# Tuning a minibinder against a DUF192 protein

The target is a DUF192 domain-containing protein from candidate division MSBL1. The site is a patch of helices and loops rich in aromatic side chains.

Target sequence: MPMIVKNTGQILAEEIETADSFWSRFRGLMFKWSFEEGQALLFKFSKPRKFRIHTFFVFFSIDLVYLSKDFEVLEIKEKLSPWRLYKPSVEANYLLELPGGKVEKADLEEGDTLEFRKSESH

The starting binder has 64 residues and four helices: DLEAFAERIARELKERGLLEQFKEAGIDDSTLEAAFEDPDVPEEDREAAIEIFRVMVEAVRALL

Co-folded model of the target and the binder:
């Protein structure tokens, strides 16, 4: 199972779900009762786009990390509340959703680069 | 079952202290249209997603 790490080696997530279809992206984190440390949801887009996100029927705050095709952090929104819409100011190839507060804990900033690594516990 | 689902959602909102935030969000047709703007998606799929969300939001409101 892949892991997402910050370019300094810090692990951001070890349990990653992928949303790469219209319906999976729309569902997002809807109706999940928890979103725990080490978990992430990764949205993939076929083209760069300003993908608007909603937190309708999401029961916790989340951090949003918009990524380039090379996994460079382009834009961050921390602790987006339930029942909100967010429109990014940039086009992105990926959107990474993390538990609210993870960006701060990991000291993740715009310009950082992320890596996807295979878990060695297989 | 939509009614049972809406009851579960209303209970979760209450237990998590999110009832007032849900009411204040004022989710309506314009909000749903904005949430699902996507030029790469067939219009029929977008309309179906909006209808699903509308039905769910209204079912929860009916319990509050």
């Amino acid at each position: 199972m892949p892991m997402i790490v910050k370019n300094t080696g810090q692990i951001l997530a070890e349990e990653i779900e992928t949303a790469d279809s219209f319906w999976s992206r729309f569902r997002g984190l809807m109706f999940k009762w928890s979103f725990e440390e080490g978990q992430a949801l990764l949205f993939k887009f076929s083209k760069p786009r300003k993908f608007r996100i909603h937190t309708f029927f999401v029961f916790f705050s989340i951090d949003l990390v918009y990524l380039s095709k090379d996994f460079e952090v382009l834009e961050i929104k921390e602790k987006l509340s339930p029942w909100r819409l967010y429109k990014p100011s940039v086009e992105a190839n990926y959107l990474l959703e993390l538990p609210g507060g993870k960006v701060e804990k990991a000291d993740l900033e715009e310009g950082d680069t992320l890596e996807f690594r295979k878990s060695e516990s297989h | 079952d939509l009614e049972a689902f809406a009851e579960r959602i209303a209970r979760e909102l209450k237990e998590r202290g999110l009832l007032e935030q849900f009411k204040e969000a004022g989710i309506d047709d314009s909000t749903l249209e904005a949430a699902f703007e996507d030029p790469d998606v067939p219009e029929e799929d977008r309309e179906a997603a909006i209808e699903i969300f509308r039905v769910m939001v209204e079912a929860v409101r009916a319990l509050l």

On the target, F22, W23 and F26 lie in helical structure, while loops supply F31, W33, R52, F56, F57, F59 and W83. Each variant is built on the running best and compared with it. All structures and binding outcomes here are computed, not measured.

## L13M and R46F

If L13M and R46F are introduced, binding is predicted to improve. In binder helix 1, L13 touches target F59 and W83; the longer, flexible methionine also reaches W33 and F57. In helix 4, R46 only grazes target F22, and phenylalanine finds no steady partner. The contacts point toward M13, though neither mutation is tested alone. Both carry forward.

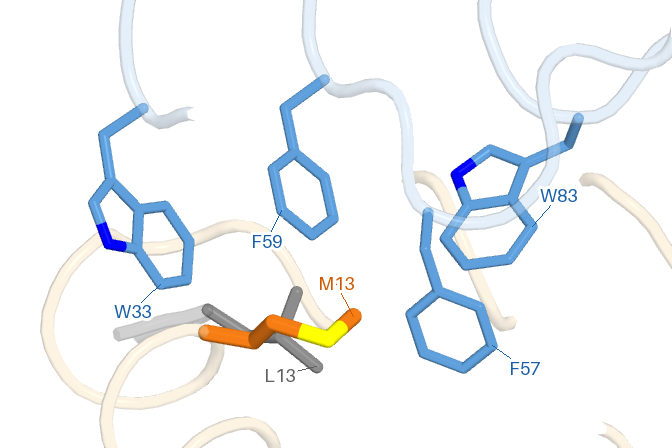
L13M by target W33, F57, F59 and W83, with the old binder overlaid on the new pose (old side chain gray, new orange, target blue). The close-ups each come from a single predicted structure, whose polar contacts are dashed; some don't hold up in repeat predictions, and the text doesn't count them.

## E12P and Q21M

E12P and Q21M yield a far looser predicted binder, with no reliable placement on the target. Binder E12 had rested against target W33, while Q21 touched P82 and hydrogen-bonded to W83. Proline probably disrupts helix 1, and methionine lacks glutamine's hydrogen-bonding amide.

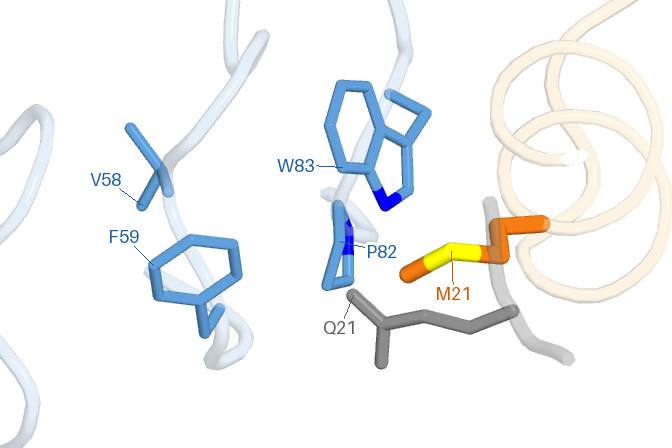
Q21M, overlaid on the earlier pose, near target F59, P82 and W83.

## A48V and M56L

The binder bearing A48V and M56L is expected to stick about as well as the running best. Both helix 4 positions stay hydrophobic and keep their target partners: W23 for position 48, F31 and F57 for position 56. The pair is not adopted.

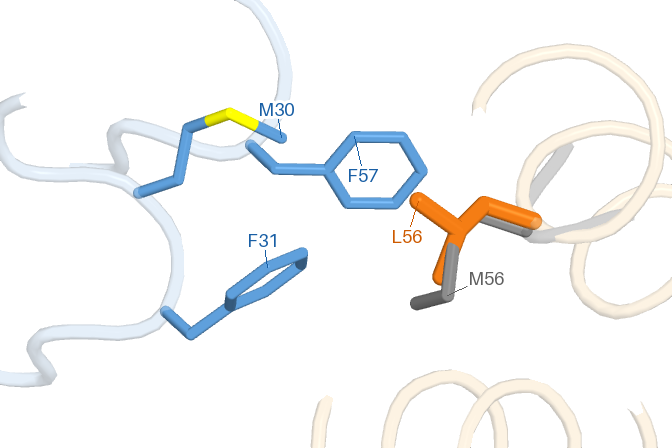
M56L beside target M30, F31 and F57.

## A25I and D45G

In the A25I and D45G variant, the modelled hold on the target is far weaker. Binder position 25, in helix 2, still meets target W83, but isoleucine may crowd it. Glycine gives up most of D45's contact with target F22 and W23 and may also loosen helix 4.

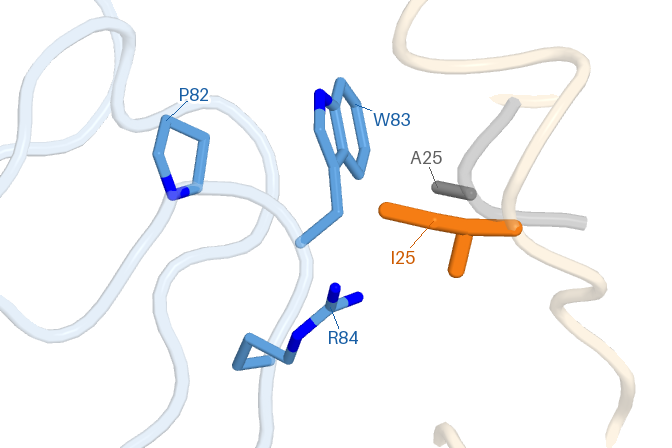
A25I beside target P82, W83 and R84.

## F53L

With F53L introduced, predicted binding improves. Phenylalanine in binder helix 4 touches target M30, F56 and F57; leucine trades M30 for F26, and binder L32 regains contact with target F56. The smaller side chain may fit more comfortably among these rings. L53 carries forward.

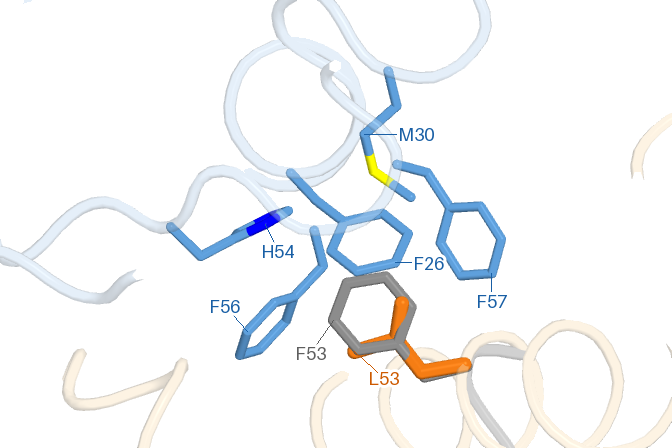
F53L among target F26, M30, H54, F56 and F57.

## D45H and M56L

Applying D45H and M56L yields a tighter predicted binder. Position 45 still touches target F22 and W23, and position 56 still touches F31 and F57, so the contacts do not explain the gain. Histidine's ring may suit aromatic neighbors better than a carboxylate does, but its effect is not isolated. Both mutations are kept.

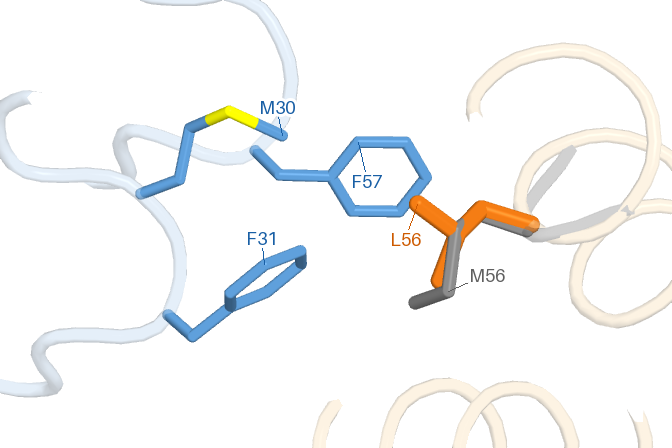
M56L with target M30, F31 and F57.

## T31M and F46R

The binder bearing T31M and F46R is predicted to stick better than the running best. In helix 3, methionine keeps threonine's contact with target F56, perhaps offering it more nonpolar surface. Restoring R46 drops the contact that F46 by now makes with target F22, while binder F36 picks up that ring. Either mutation could be responsible, and both carry forward.

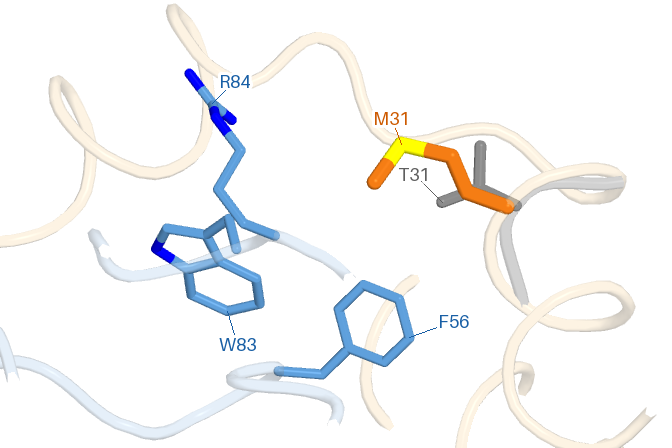
T31M near target F56, W83 and R84.

## F22L and I27P

In the F22L and I27P variant, the computed hold is far weaker, and no dependable bound arrangement emerges. The binder's own F22, in helix 2, had leaned on target W83, while loop residue I27 bridged target F56 and W83. Losing a ring while constraining the loop may distort this corner.

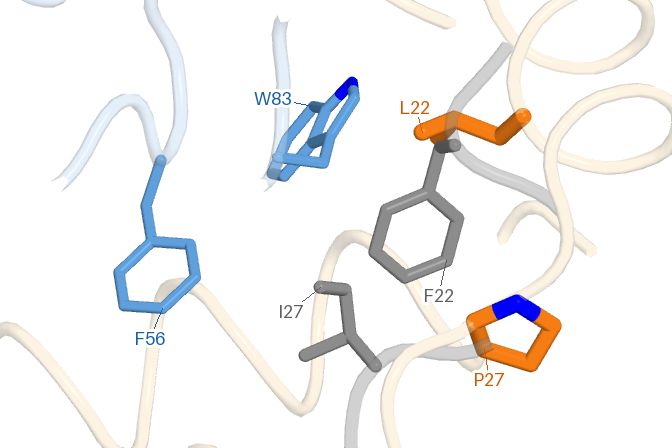
F22L and I27P, overlaid on the earlier pose, by target F56 and W83.

## F22E and H45D

If F22E and H45D are introduced, binding is expected to weaken sharply. Binder position 22 still meets target W83, and position 45 still meets target F22 and W23, but binder Q21 loses its hydrogen bond to W83. Pressing two carboxylates against aromatic rings probably costs them favorable contact with water.

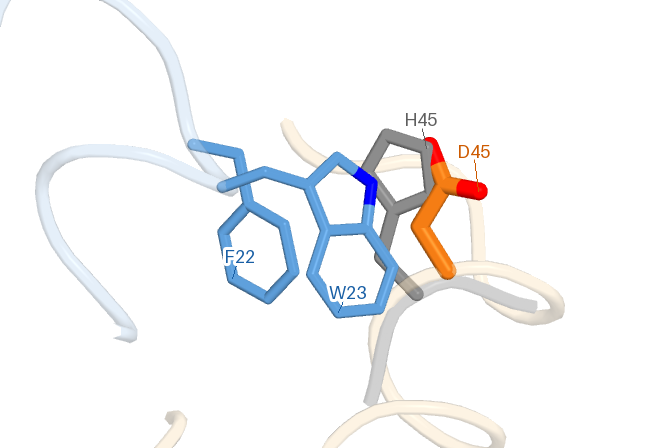
H45D beside target F22 and W23.

## V41K and H45M

V41K and H45M yield a much looser predicted binder whose position is uncertain. Binder loop residue V41 had covered target F22, and H45 had touched both that ring and W23. Lysine's charge may be unwelcome here, though methionine's share is unknown.

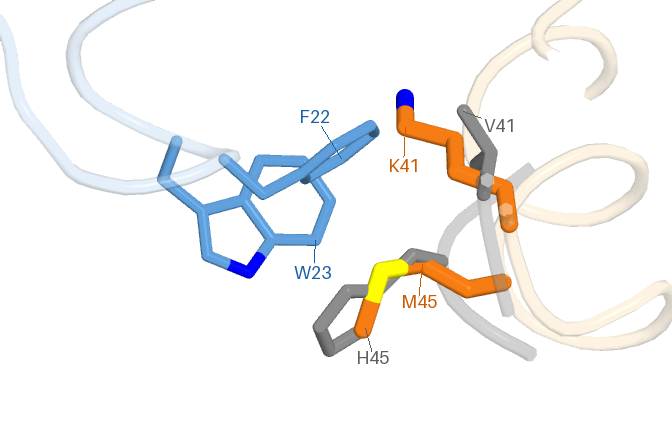
V41K and H45M, overlaid on the earlier pose, by target F22 and W23.

## R16V and L53V

The binder bearing R16V and L53V is modelled to stick far worse than the running best. In helix 1, V16 only brushes target W33, where arginine had rested. V53 keeps target F26 and F56 but loses F57. Valine seems too short for these contacts, and it also favors helices less.

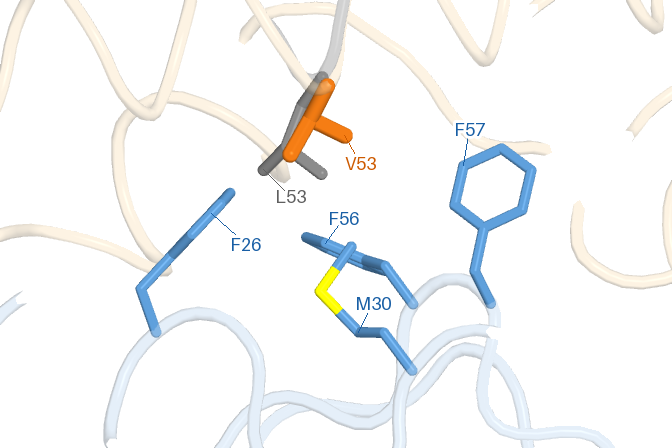
L53V among target F26, M30, F56 and F57.

## D40I and A48I

In the D40I and A48I variant, the predicted hold is weaker. Binder loop residue D40 skims target K47 and R49, whereas isoleucine contacts R25, F43, F45, F51 and I53. Meanwhile, binder positions 45 and 48 lose target W23, and F36 and A49 lose target F22. The new patch apparently fails to repay those losses.

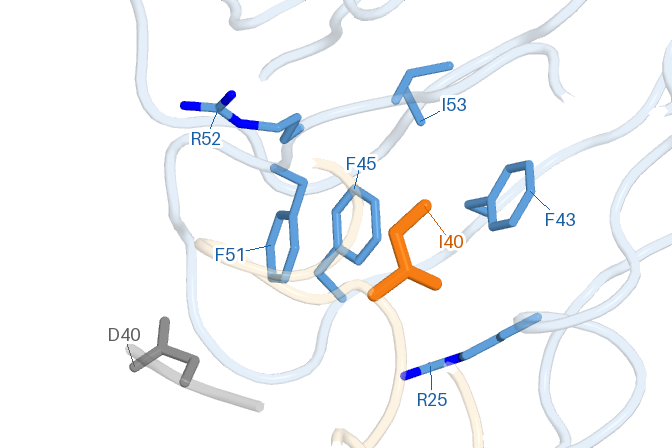
D40I by target R25, F43, F45, F51 and I53, with the old binder overlaid on the new pose.

## F36V and L56M

If F36V and L56M are introduced, predicted binding stays about the same. Valine in binder helix 3 still reaches target F22 and F26, and methionine keeps F31 and F57. Both positions seem to allow some hydrophobic variety. The running best stands.

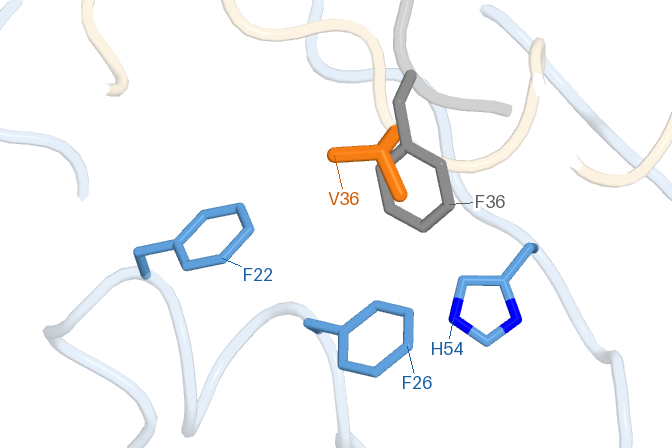
F36V near target F22, F26 and H54.

## F22I and E37L

Applying F22I and E37L yields a looser modelled binder. Position 22 stays against target W83. In helix 3, leucine touches target R52 but cannot form E37's salt bridge, and binder A34 loses its backbone hydrogen bond to that arginine. These polar losses are a plausible cause, though removing the ring may also matter.

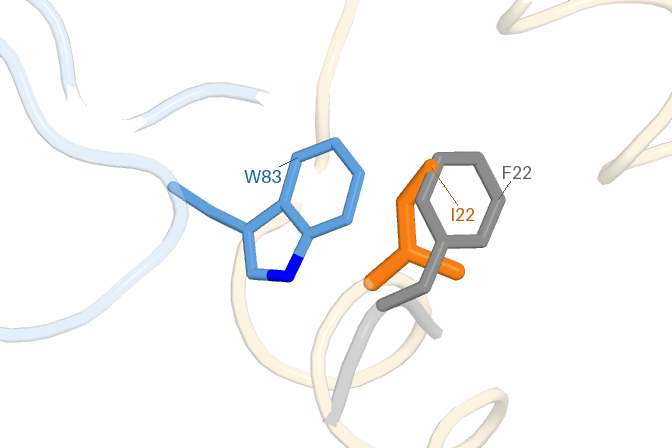
Binder F22I beside target W83.

## L18I

The binder bearing L18I is expected to stick about as well as the running best. This helix 2 position touches target W33 and F59 either way, suggesting that the side chain's branch point matters little. L18 stays.

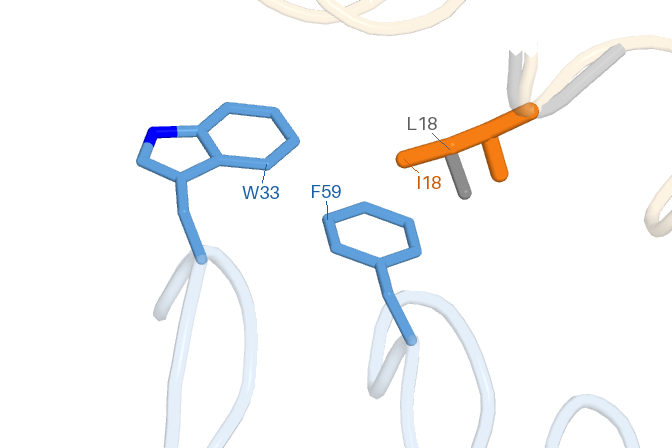
L18I beside target W33 and F59.

## A25L

In the A25L variant, the computed hold is far weaker. Leucine still touches target W83, but binder I27 loses target F56, and binder F36 loses target F22. Extra bulk probably nudges the binder out of place, which also fits the earlier variant containing A25I.

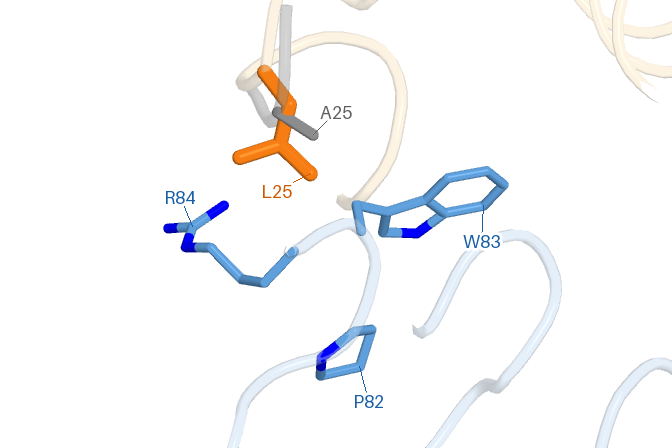
A25L beside target P82, W83 and R84.

## L32F

With L32F introduced, predicted binding is about unchanged. Either side chain in binder helix 3 contacts target F56, and the ring finds no additional partner. L32 stays.

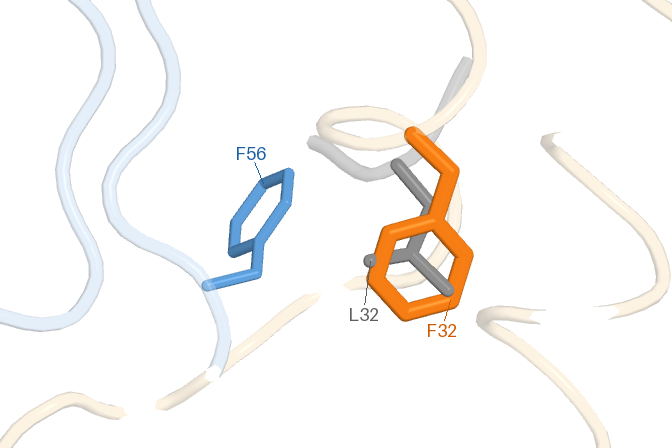
L32F beside target F56.

## F22D and H45Y

F22D and H45Y yield a far looser predicted binder with no trustworthy pose. Binder F22 had contacted target W83, and H45 had contacted target F22 and W23. Replacing a hydrophobic ring with an acid is a likely problem, as with F22E, but tyrosine's effect cannot be separated.

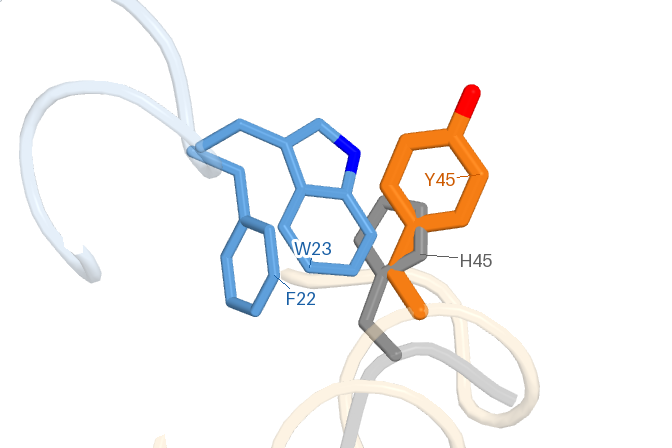
H45Y, overlaid on the earlier pose, by target F22 and W23.

## E37K and D38T

The binder bearing E37K and D38T is predicted to stick far worse than the running best and cannot be placed reliably. Binder E37 had paired with target R52, while loop residue D38 only grazed R49. Lysine plausibly turns attraction to R52 into repulsion, and threonine removes another negative charge nearby.

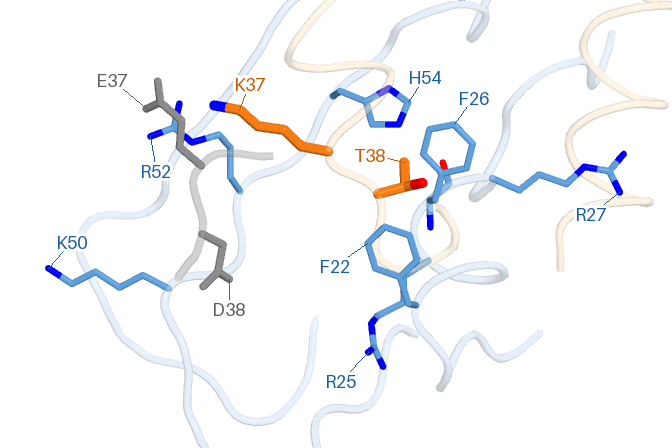
E37K and D38T, overlaid on the earlier pose, near target R25, R27, K50 and R52.

## The best design

The overall best comes from the T31M and F46R variant: DLEAFAERIAREMKERGLLEQFKEAGIDDSMLEAAFEDPDVPEEHREAAIEILRVLVEAVRALL

It differs from the start by L13M, T31M, D45H, F53L and M56L, with position 46 back at arginine. Its predicted binding is far better than the start's, and its interface is modelled with confidence.

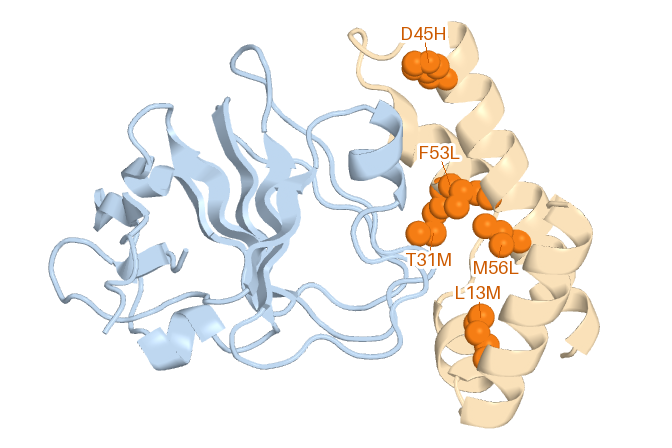
The final complex, with the target pale blue, the binder pale orange and side chains that differ from the start as orange spheres.

## What this target wants

The predictions favor well-fitted hydrophobic cover for the target's rings. Binder L53 spans target F26, F56 and F57, and leucine is preferred there over phenylalanine. Flexible M13 reaches target W33, F57, F59 and W83, while I27 and M31 cover F56. Around target F22 and W23, the favored design places V41, H45 and small alanines at 48 and 49.

Target W83 is best served by binder F22, a hydrogen-bonding Q21 and a small A25. Target R52 pairs with acidic E37, and target W33 with the long R16. Binder positions 18, 32, 36 and 56 appear to tolerate the hydrophobic swaps tried.

The predictions argue most directly against bulk at binder position 25. Paired mutations, where blame is less certain, also warn against losing the ring at 22 or the acid at 37, proline at 12 or 27, valine at 16 or 53, isoleucine at 40 or 48, lysine at 41, and glycine or aspartate at 45.